# Fitting a nanobody to a Shewanella regulatory protein

The surface this nanobody covers is a short helical stretch and its neighboring loops, where small alanines sit beside long, positively charged arginines, with a glutamate nearby. It belongs to a Shewanella protein of the adhesin biosynthesis transcription regulatory family.

The target, which may be one domain of that protein: MNYLLPGSEPAERMNLIIDGTNMTSKAQIGALLEHYVNGLPAARACARYGIELSNFERAQTRLEAEAERIERIKEIDWARFGYQSQKTAPTYQLSDNNAGESA

The starting nanobody: QWQLVESGGGLVQAGGSLRLSCTASGFTLSIYGNGWYRQTAGNEREWVAWILDDGETNYADSVKGRFTISRDNAKNTVYLQMNSLKPEDTAVYYCATLDLNSYSDDKYWGQGTPVTVSS

The two are predicted to dock like this:
């Protein structure tokens, strides 16, 4: 399940999603931002911040769950307020097509 | 054949210094992440330091200010300069190499070099 695109996420969006996870480790957060905002490979981001890949992978799972929750809320709001999903209908889970135009 | 060979370990008094070396053969160290881990009996290996392919370094909090990692690309060798040594630094020190572009953190390991710091 891929609601987040490595190297393609705005920092403001990432910070909002991270806030929803209650994650507090500066090393974990730093590695995630390098990976998702700046596109560093996971191994490099982990080495830079001195964390193990298994720790990083658990953090990724938490972030994806929060990103999914946010997308579900947005889909409900679009239906309620009459917005038409002209470009983002059921393909939100396709990583190559989710270029930050989620709404 | 890829090999990492550590050297420079030994017995040293508290407050002393040692320089560990890790020389690679069969591949070029500088295109990878290179680092040091240490292990005491009955425990998992503990990360000590990394030097990345671009020269960036990072250290475990327990060694910051005392240990320095460096690399000599011409000698295909990574070093760990250990200063102000303490008895709790006693461990077997392992050199590690990591592909920074992989989706795995599987490391290539040396054989280890023992360090004993006496009080």

Residues are numbered sequentially along each chain, not by an antibody convention. The binder meets the target mainly through its CDR2 and CDR3 loops. Each variant is compared with the parent sequence, meaning the best design so far. Every structure here, and every gain or loss in binding, is computed rather than measured.

## CDR2 and CDR3 along the target helix

The first variant puts phenylalanine in place of Trp50, a CDR2 residue that rests against the target's Ala47. Predicted affinity decreases. No reliable pose emerges, so the new contacts are unknown, but the smaller ring may cover the alanine less fully.

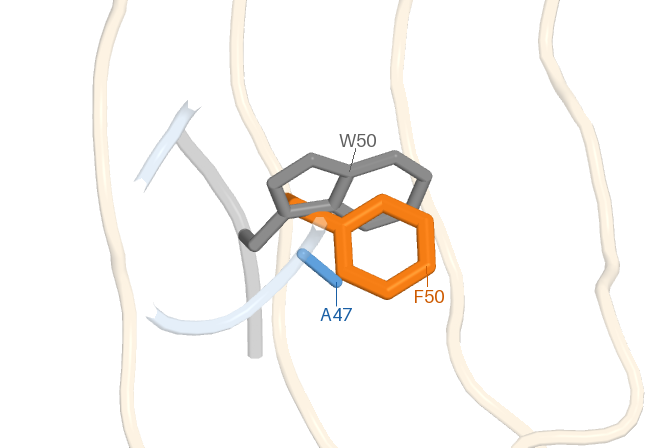
Phenylalanine (orange) in place of binder Trp50 (gray), with target Ala47 (blue). Only one of the repeated predictions is pictured each time, with dashes for its possible hydrogen bonds; a bond that most other predictions lack is treated as absent in the text.

Next come glutamate in place of Asp53, tryptophan in place of Leu100 and phenylalanine in place of Ser104. Asp53, in CDR2, forms a salt bridge with target Arg44. In CDR3, Leu100 lies against that arginine and shares a backbone hydrogen bond with it, while Ser104 grazes target Ala43 and Leu53. The variant is a poorer predicted binder. Its placement is uncertain, and although all three side chains grow, no single one can be blamed.

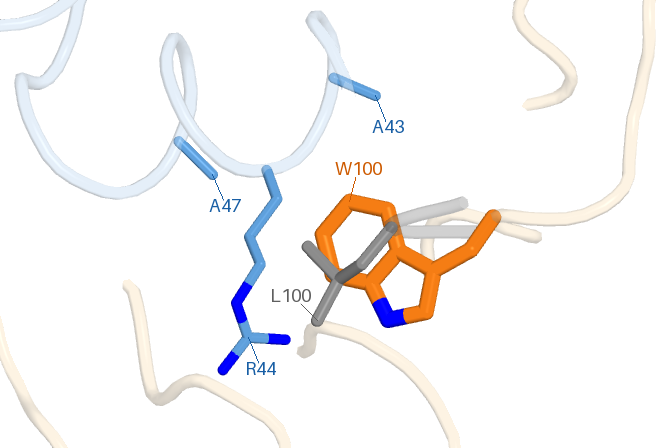
Tryptophan in place of Leu100, overlaid on the parent's pose, with target Ala43, Arg44 and Ala47.

The binder's Asn58, in CDR2, hydrogen-bonds to the backbone of target Arg48. Tyrosine in place of Asn58 is predicted to diminish binding. The complex is not modelled with confidence, but a long aromatic side chain seems unlikely to reproduce a short amide's bond.

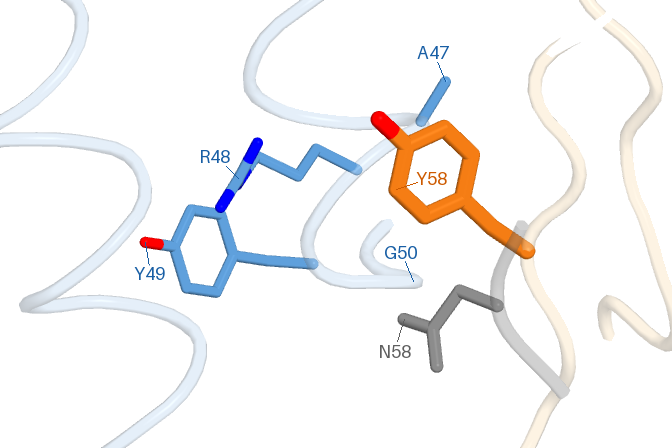
Tyrosine in place of Asn58, with target Ala47, Arg48, Tyr49 and Gly50.

Serine in place of Asp99 alters a CDR3 residue that only brushes target Ala43. This variant is expected to be a weaker binder. It has no dependable pose, and so faint an original contact does not explain the loss.

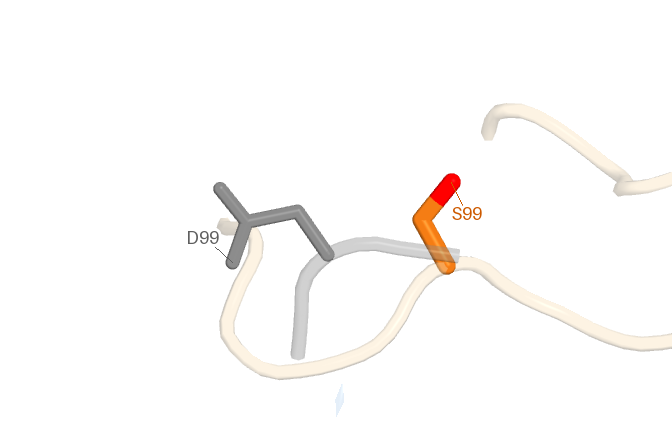
Serine in place of Asp99, with no target residue near enough to draw.

Another variant combines valine in place of Trp50, glutamate in place of Asp53 and isoleucine in place of Leu100, changing the residue on target Ala47 and two partners of target Arg44. Predicted affinity decreases, leaving the starting design as the parent sequence. The binding geometry is unresolved; losing the broad ring and reshaping the arginine's surroundings could both contribute.

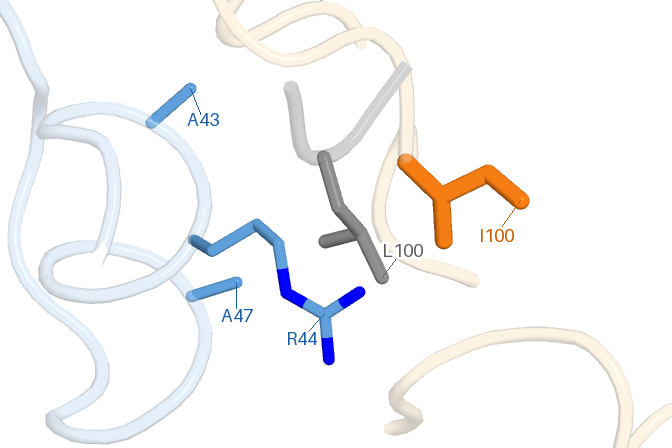
Isoleucine in place of Leu100, with target Ala43, Arg44 and Ala47.

## CDR3 at the start of the helix

Asparagine in place of Tyr103 exchanges a CDR3 ring that hardly reaches target Leu53 for a small amide. Predicted affinity increases, and this becomes the parent sequence. Asn103 sits against target Ala42 and hydrogen-bonds to its backbone. Elsewhere, binder Asn101 gains a hydrogen bond to target Arg44, while binder Asp54 loses its salt bridge to it. Backbone groups near a helix end often lack partners, which may be why a short polar side chain suits this spot.

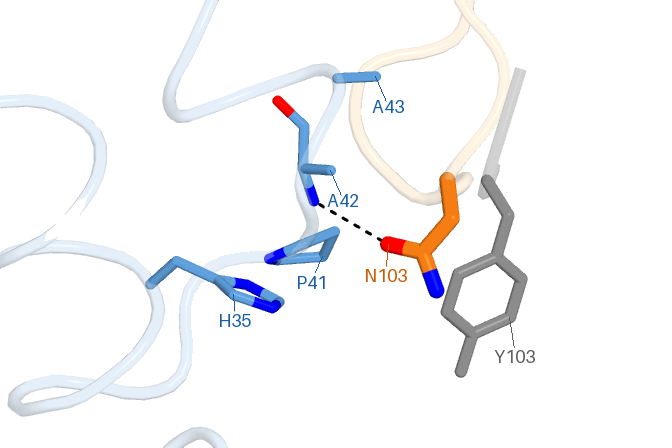
Asparagine in place of Tyr103, with target His35, Pro41, Ala42 and Ala43.

The following variant has tyrosine in place of Leu100, leucine in place of Asn101 and isoleucine in place of Asn103. In the parent, the first two positions contact target Arg44 and the third holds target Ala42. The result is a much poorer predicted binder. No trustworthy pose is available, but neither leucine nor isoleucine can make side-chain hydrogen bonds, and the ring at 100 may add to the cost.

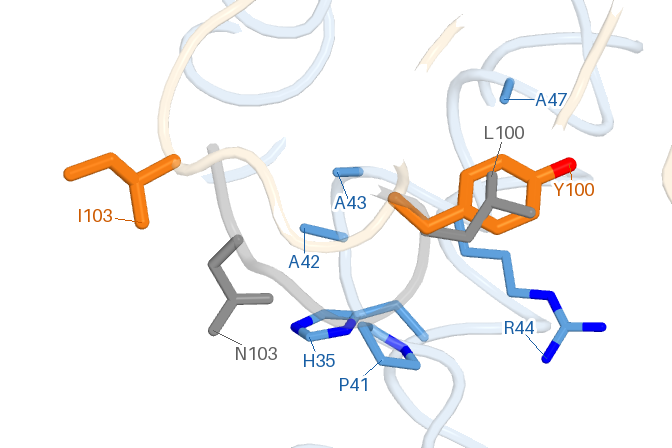
Tyrosine in place of Leu100 and isoleucine in place of Asn103, with target His35, Pro41, Ala42, Ala43, Arg44 and Ala47.

## Over the target's Ala43 and Ala47

Three replacements now arrive together: aspartate in place of Ile31, phenylalanine in place of Trp50 and threonine in place of Ser102. Ile31, in CDR1, has no consistent target contact, Trp50 covers target Ala47, and Ser102 bonds backbone to backbone with target Ala43. The combination is predicted to boost binding, and all three carry forward.

Each new residue behaves much like the old one, while target Glu52 loses a hydrogen bond from binder Tyr37, a salt bridge from binder Lys107 and the nearby like charge of binder Asp105. These mixed changes do not clearly explain the gain, and no replacement can be credited alone.

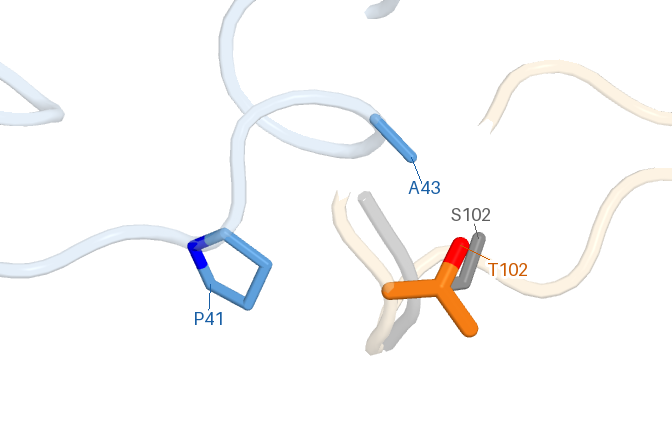
Threonine in place of Ser102, with target Pro41 and Ala43.

Tryptophan in place of Phe50 returns the original side chain to the position touching target Ala47. The variant is a better predicted binder and becomes the parent sequence, keeping Asp31, Thr102 and Asn103. Trp50 still meets Ala47, the binder's framework residue Tyr37 now leans on and hydrogen-bonds to target Glu52, and binder Leu98 settles against target Ala43. The larger ring plausibly seats the whole interface better, which suggests that the preceding gain comes despite the phenylalanine.

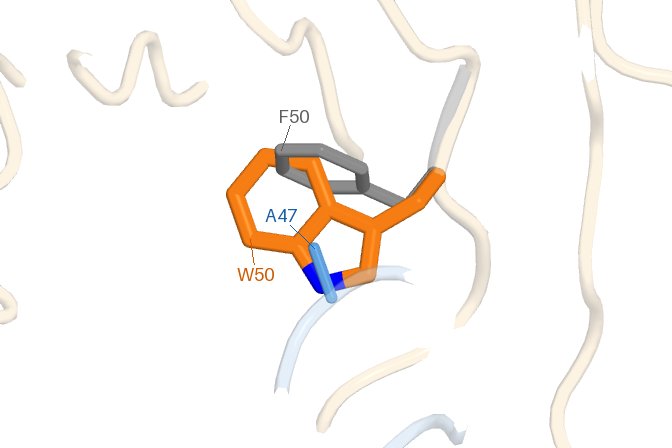
Tryptophan in place of Phe50, with target Ala47.

## Around the target's Arg44 and Arg48

Threonine in place of Asp53 puts a neutral side chain where the binder has a salt bridge to target Arg44. Predicted affinity decreases sharply. Thr53 makes no lasting target contact, and the backbone bond between binder Leu100 and Arg44 also disappears. The aspartate probably both offsets the arginine's charge and helps align it with CDR3.

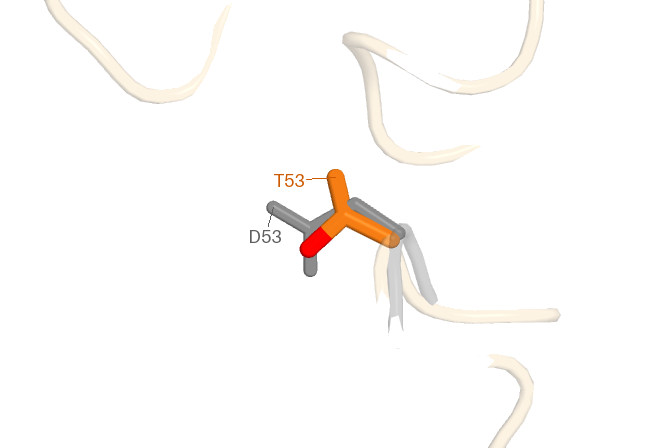
Threonine in place of Asp53, with the parent overlaid on the new pose and no target residue near enough to draw.

Leu100 engages target Arg44 through both side chain and backbone. With phenylalanine in place of Leu100, the nanobody is expected to be a far weaker binder. Its pose is uncertain, but since both residues are hydrophobic, the rigid ring's shape is a likely cause.

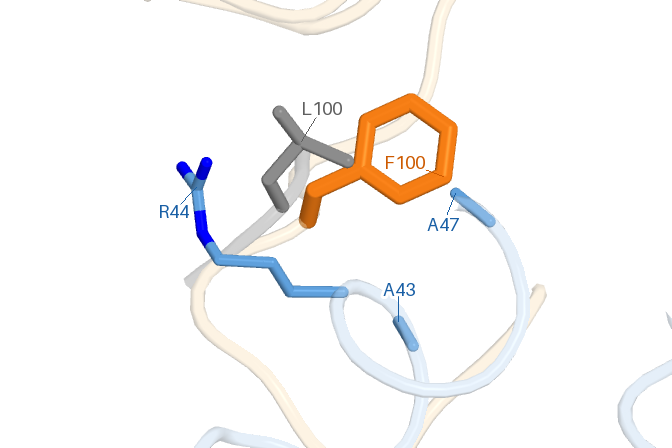
Phenylalanine in place of Leu100, with target Ala43, Arg44 and Ala47.

In CDR2, the binder's Leu52 nestles against target Ala47 and Arg48. Valine in place of Leu52 is predicted to diminish binding greatly. No convincing complex emerges; being one carbon shorter, valine may fail to span the two residues.

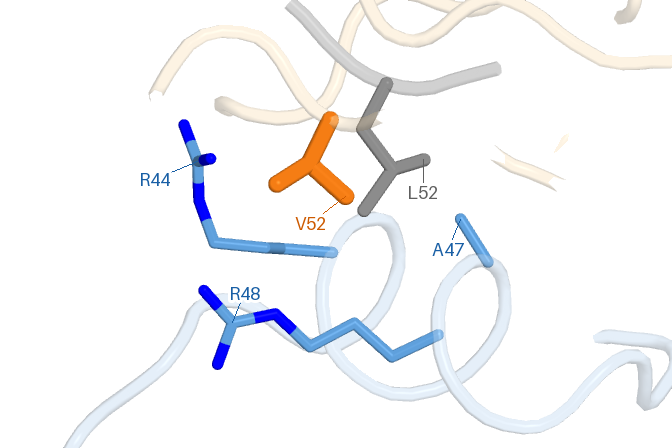
Valine in place of Leu52, with target Arg44, Ala47 and Arg48.

Lysine in place of Leu52 offers that same patch a longer, charged side chain. This is a much poorer predicted binder, again without a reliable pose. Repulsion from the target's arginines is plausible, and together the two variants suggest that leucine's size and nonpolar character both matter.

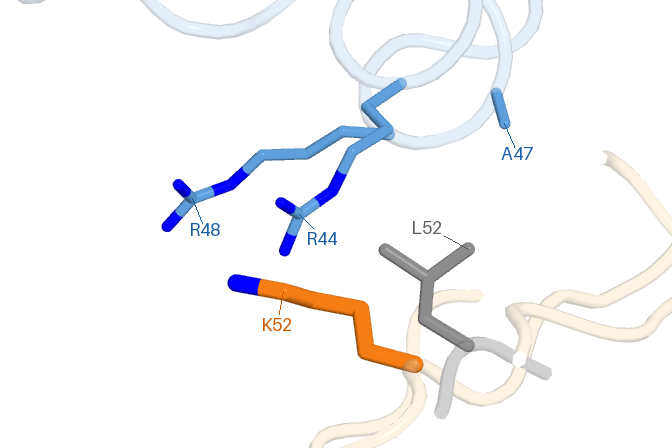
Lysine in place of Leu52, with target Arg44, Ala47 and Arg48.

Glutamate in place of Asp53, arginine in place of Asp99 and phenylalanine in place of Leu100 change two partners of target Arg44 and a glancing contact with target Ala43. Predicted affinity decreases steeply, and the new contacts cannot be assigned. Phenylalanine at 100 causes a large loss by itself, so little can be inferred about the other two.

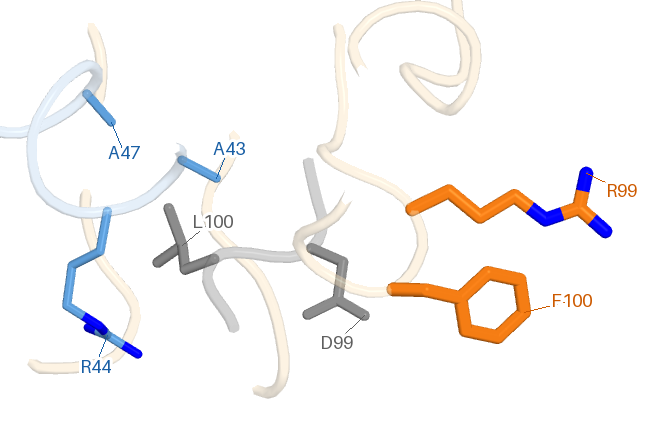
Phenylalanine in place of Leu100 and arginine in place of Asp99, overlaid on the parent's pose, with target Ala43, Arg44 and Ala47.

Aspartate in place of Leu100 brings a negative charge to the position lying against target Arg44. The variant is expected to be a far weaker binder. Opposite charges might attract, yet no credible pose results. The position probably needs nonpolar contact with the arginine's hydrocarbon stem, in a shape that leucine supplies.

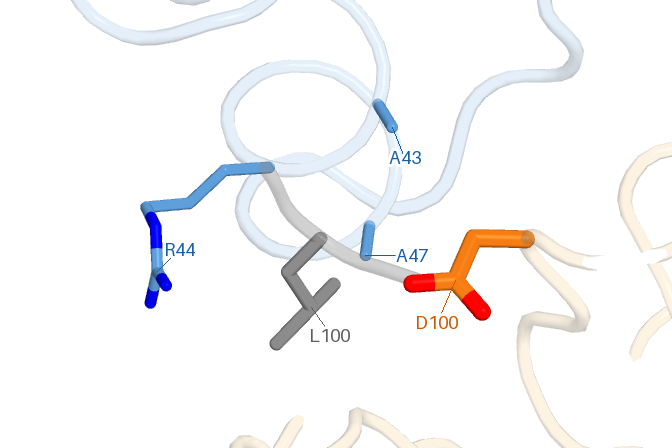
Aspartate in place of Leu100, overlaid on the parent's pose, with target Ala43, Arg44 and Ala47.

## The target's Ala42 and its neighbors

Tyrosine in place of Asn103 puts the starting residue where the amide touches target Ala42 and bonds to its backbone. It is predicted to diminish binding greatly. The ring still contacts Ala42 but makes no hydrogen bond there, supporting the idea that the bond matters more than contact alone.

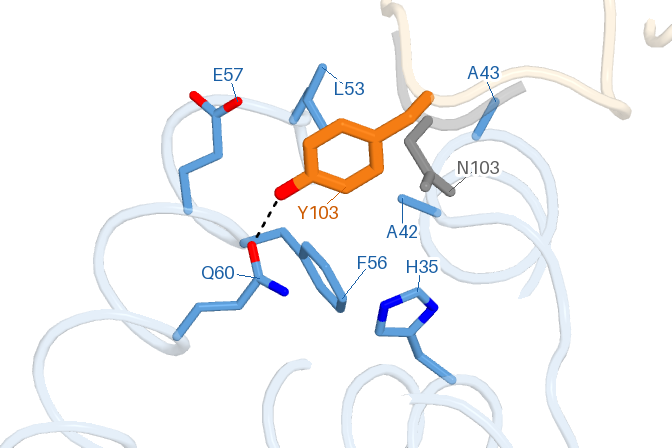
Tyrosine in place of Asn103, with target His35, Ala42, Ala43, Leu53, Phe56, Glu57 and Gln60.

Phenylalanine in place of Trp50, aspartate in place of Asn101 and aspartate in place of Asn103 alter the partners of target Ala47, Arg44 and Ala42, respectively. Predicted affinity decreases. Phe50 and Asp103 retain their predecessors' contacts, and Asp101 forms a salt bridge with Arg44. Target Glu52, however, loses its contacts with binder Tyr37, as well as its closeness to binder Asp105. The Tyr37 loss echoes the earlier parent carrying Phe50, though the aspartates may share responsibility.

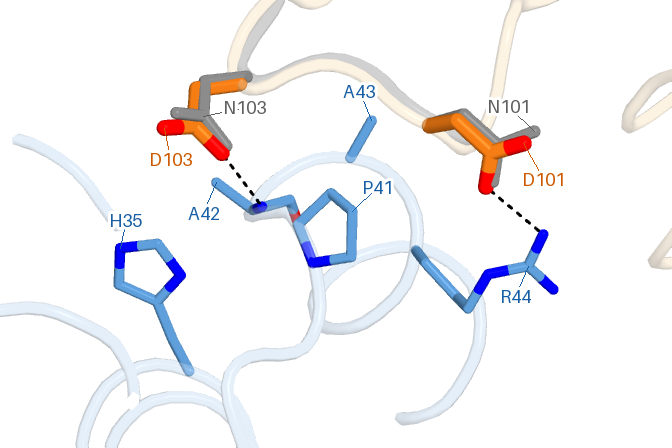
Aspartates in place of Asn101 and Asn103, with target His35, Pro41, Ala42, Ala43 and Arg44.

## The whole interface

The best design overall is the variant that restores Trp50: QWQLVESGGGLVQAGGSLRLSCTASGFTLSDYGNGWYRQTAGNEREWVAWILDDGETNYADSVKGRFTISRDNAKNTVYLQMNSLKPEDTAVYYCATLDLNTNSDDKYWGQGTPVTVSS

It differs from the start by aspartate in place of Ile31, threonine in place of Ser102 and asparagine in place of Tyr103. It is a far better predicted binder than the starting nanobody, and its interface is modelled with confidence.

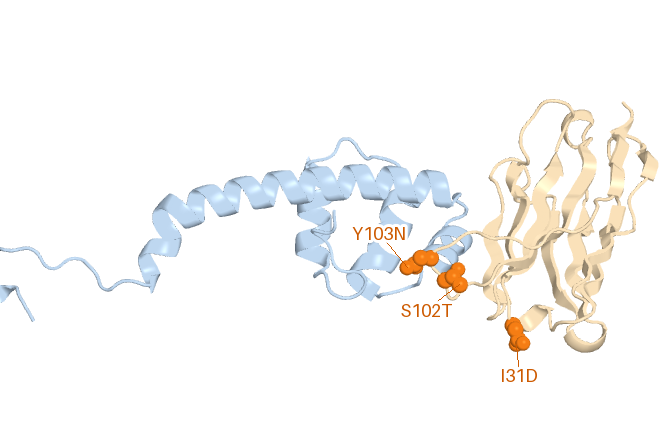
The final complex, with the target in pale blue, the binder in pale orange and side chains that differ from the start as orange spheres.

The predictions favor a binder that surrounds target Arg44 with complementary groups: aspartate at 53 for charge, leucine at 100 for nonpolar contact and a hydrogen-bonding residue at 101. Over target Ala47 and Arg48, they favor the broad ring of Trp50, the aliphatic Leu52 and the short amide of Asn58. At binder position 103, they prefer a small polar side chain that can bond to the backbone of target Ala42. Binder Glu56 pairs with target Arg48, and binder Tyr37 and Lys107 engage target Glu52, though no variant tests these positions directly.

The replacements to avoid, by the same predictions, are a smaller ring at binder position 50, a shorter or positive side chain at 52, threonine at 53, tyrosine at 58 or 103, serine at 99, and an aromatic or acidic residue at 100.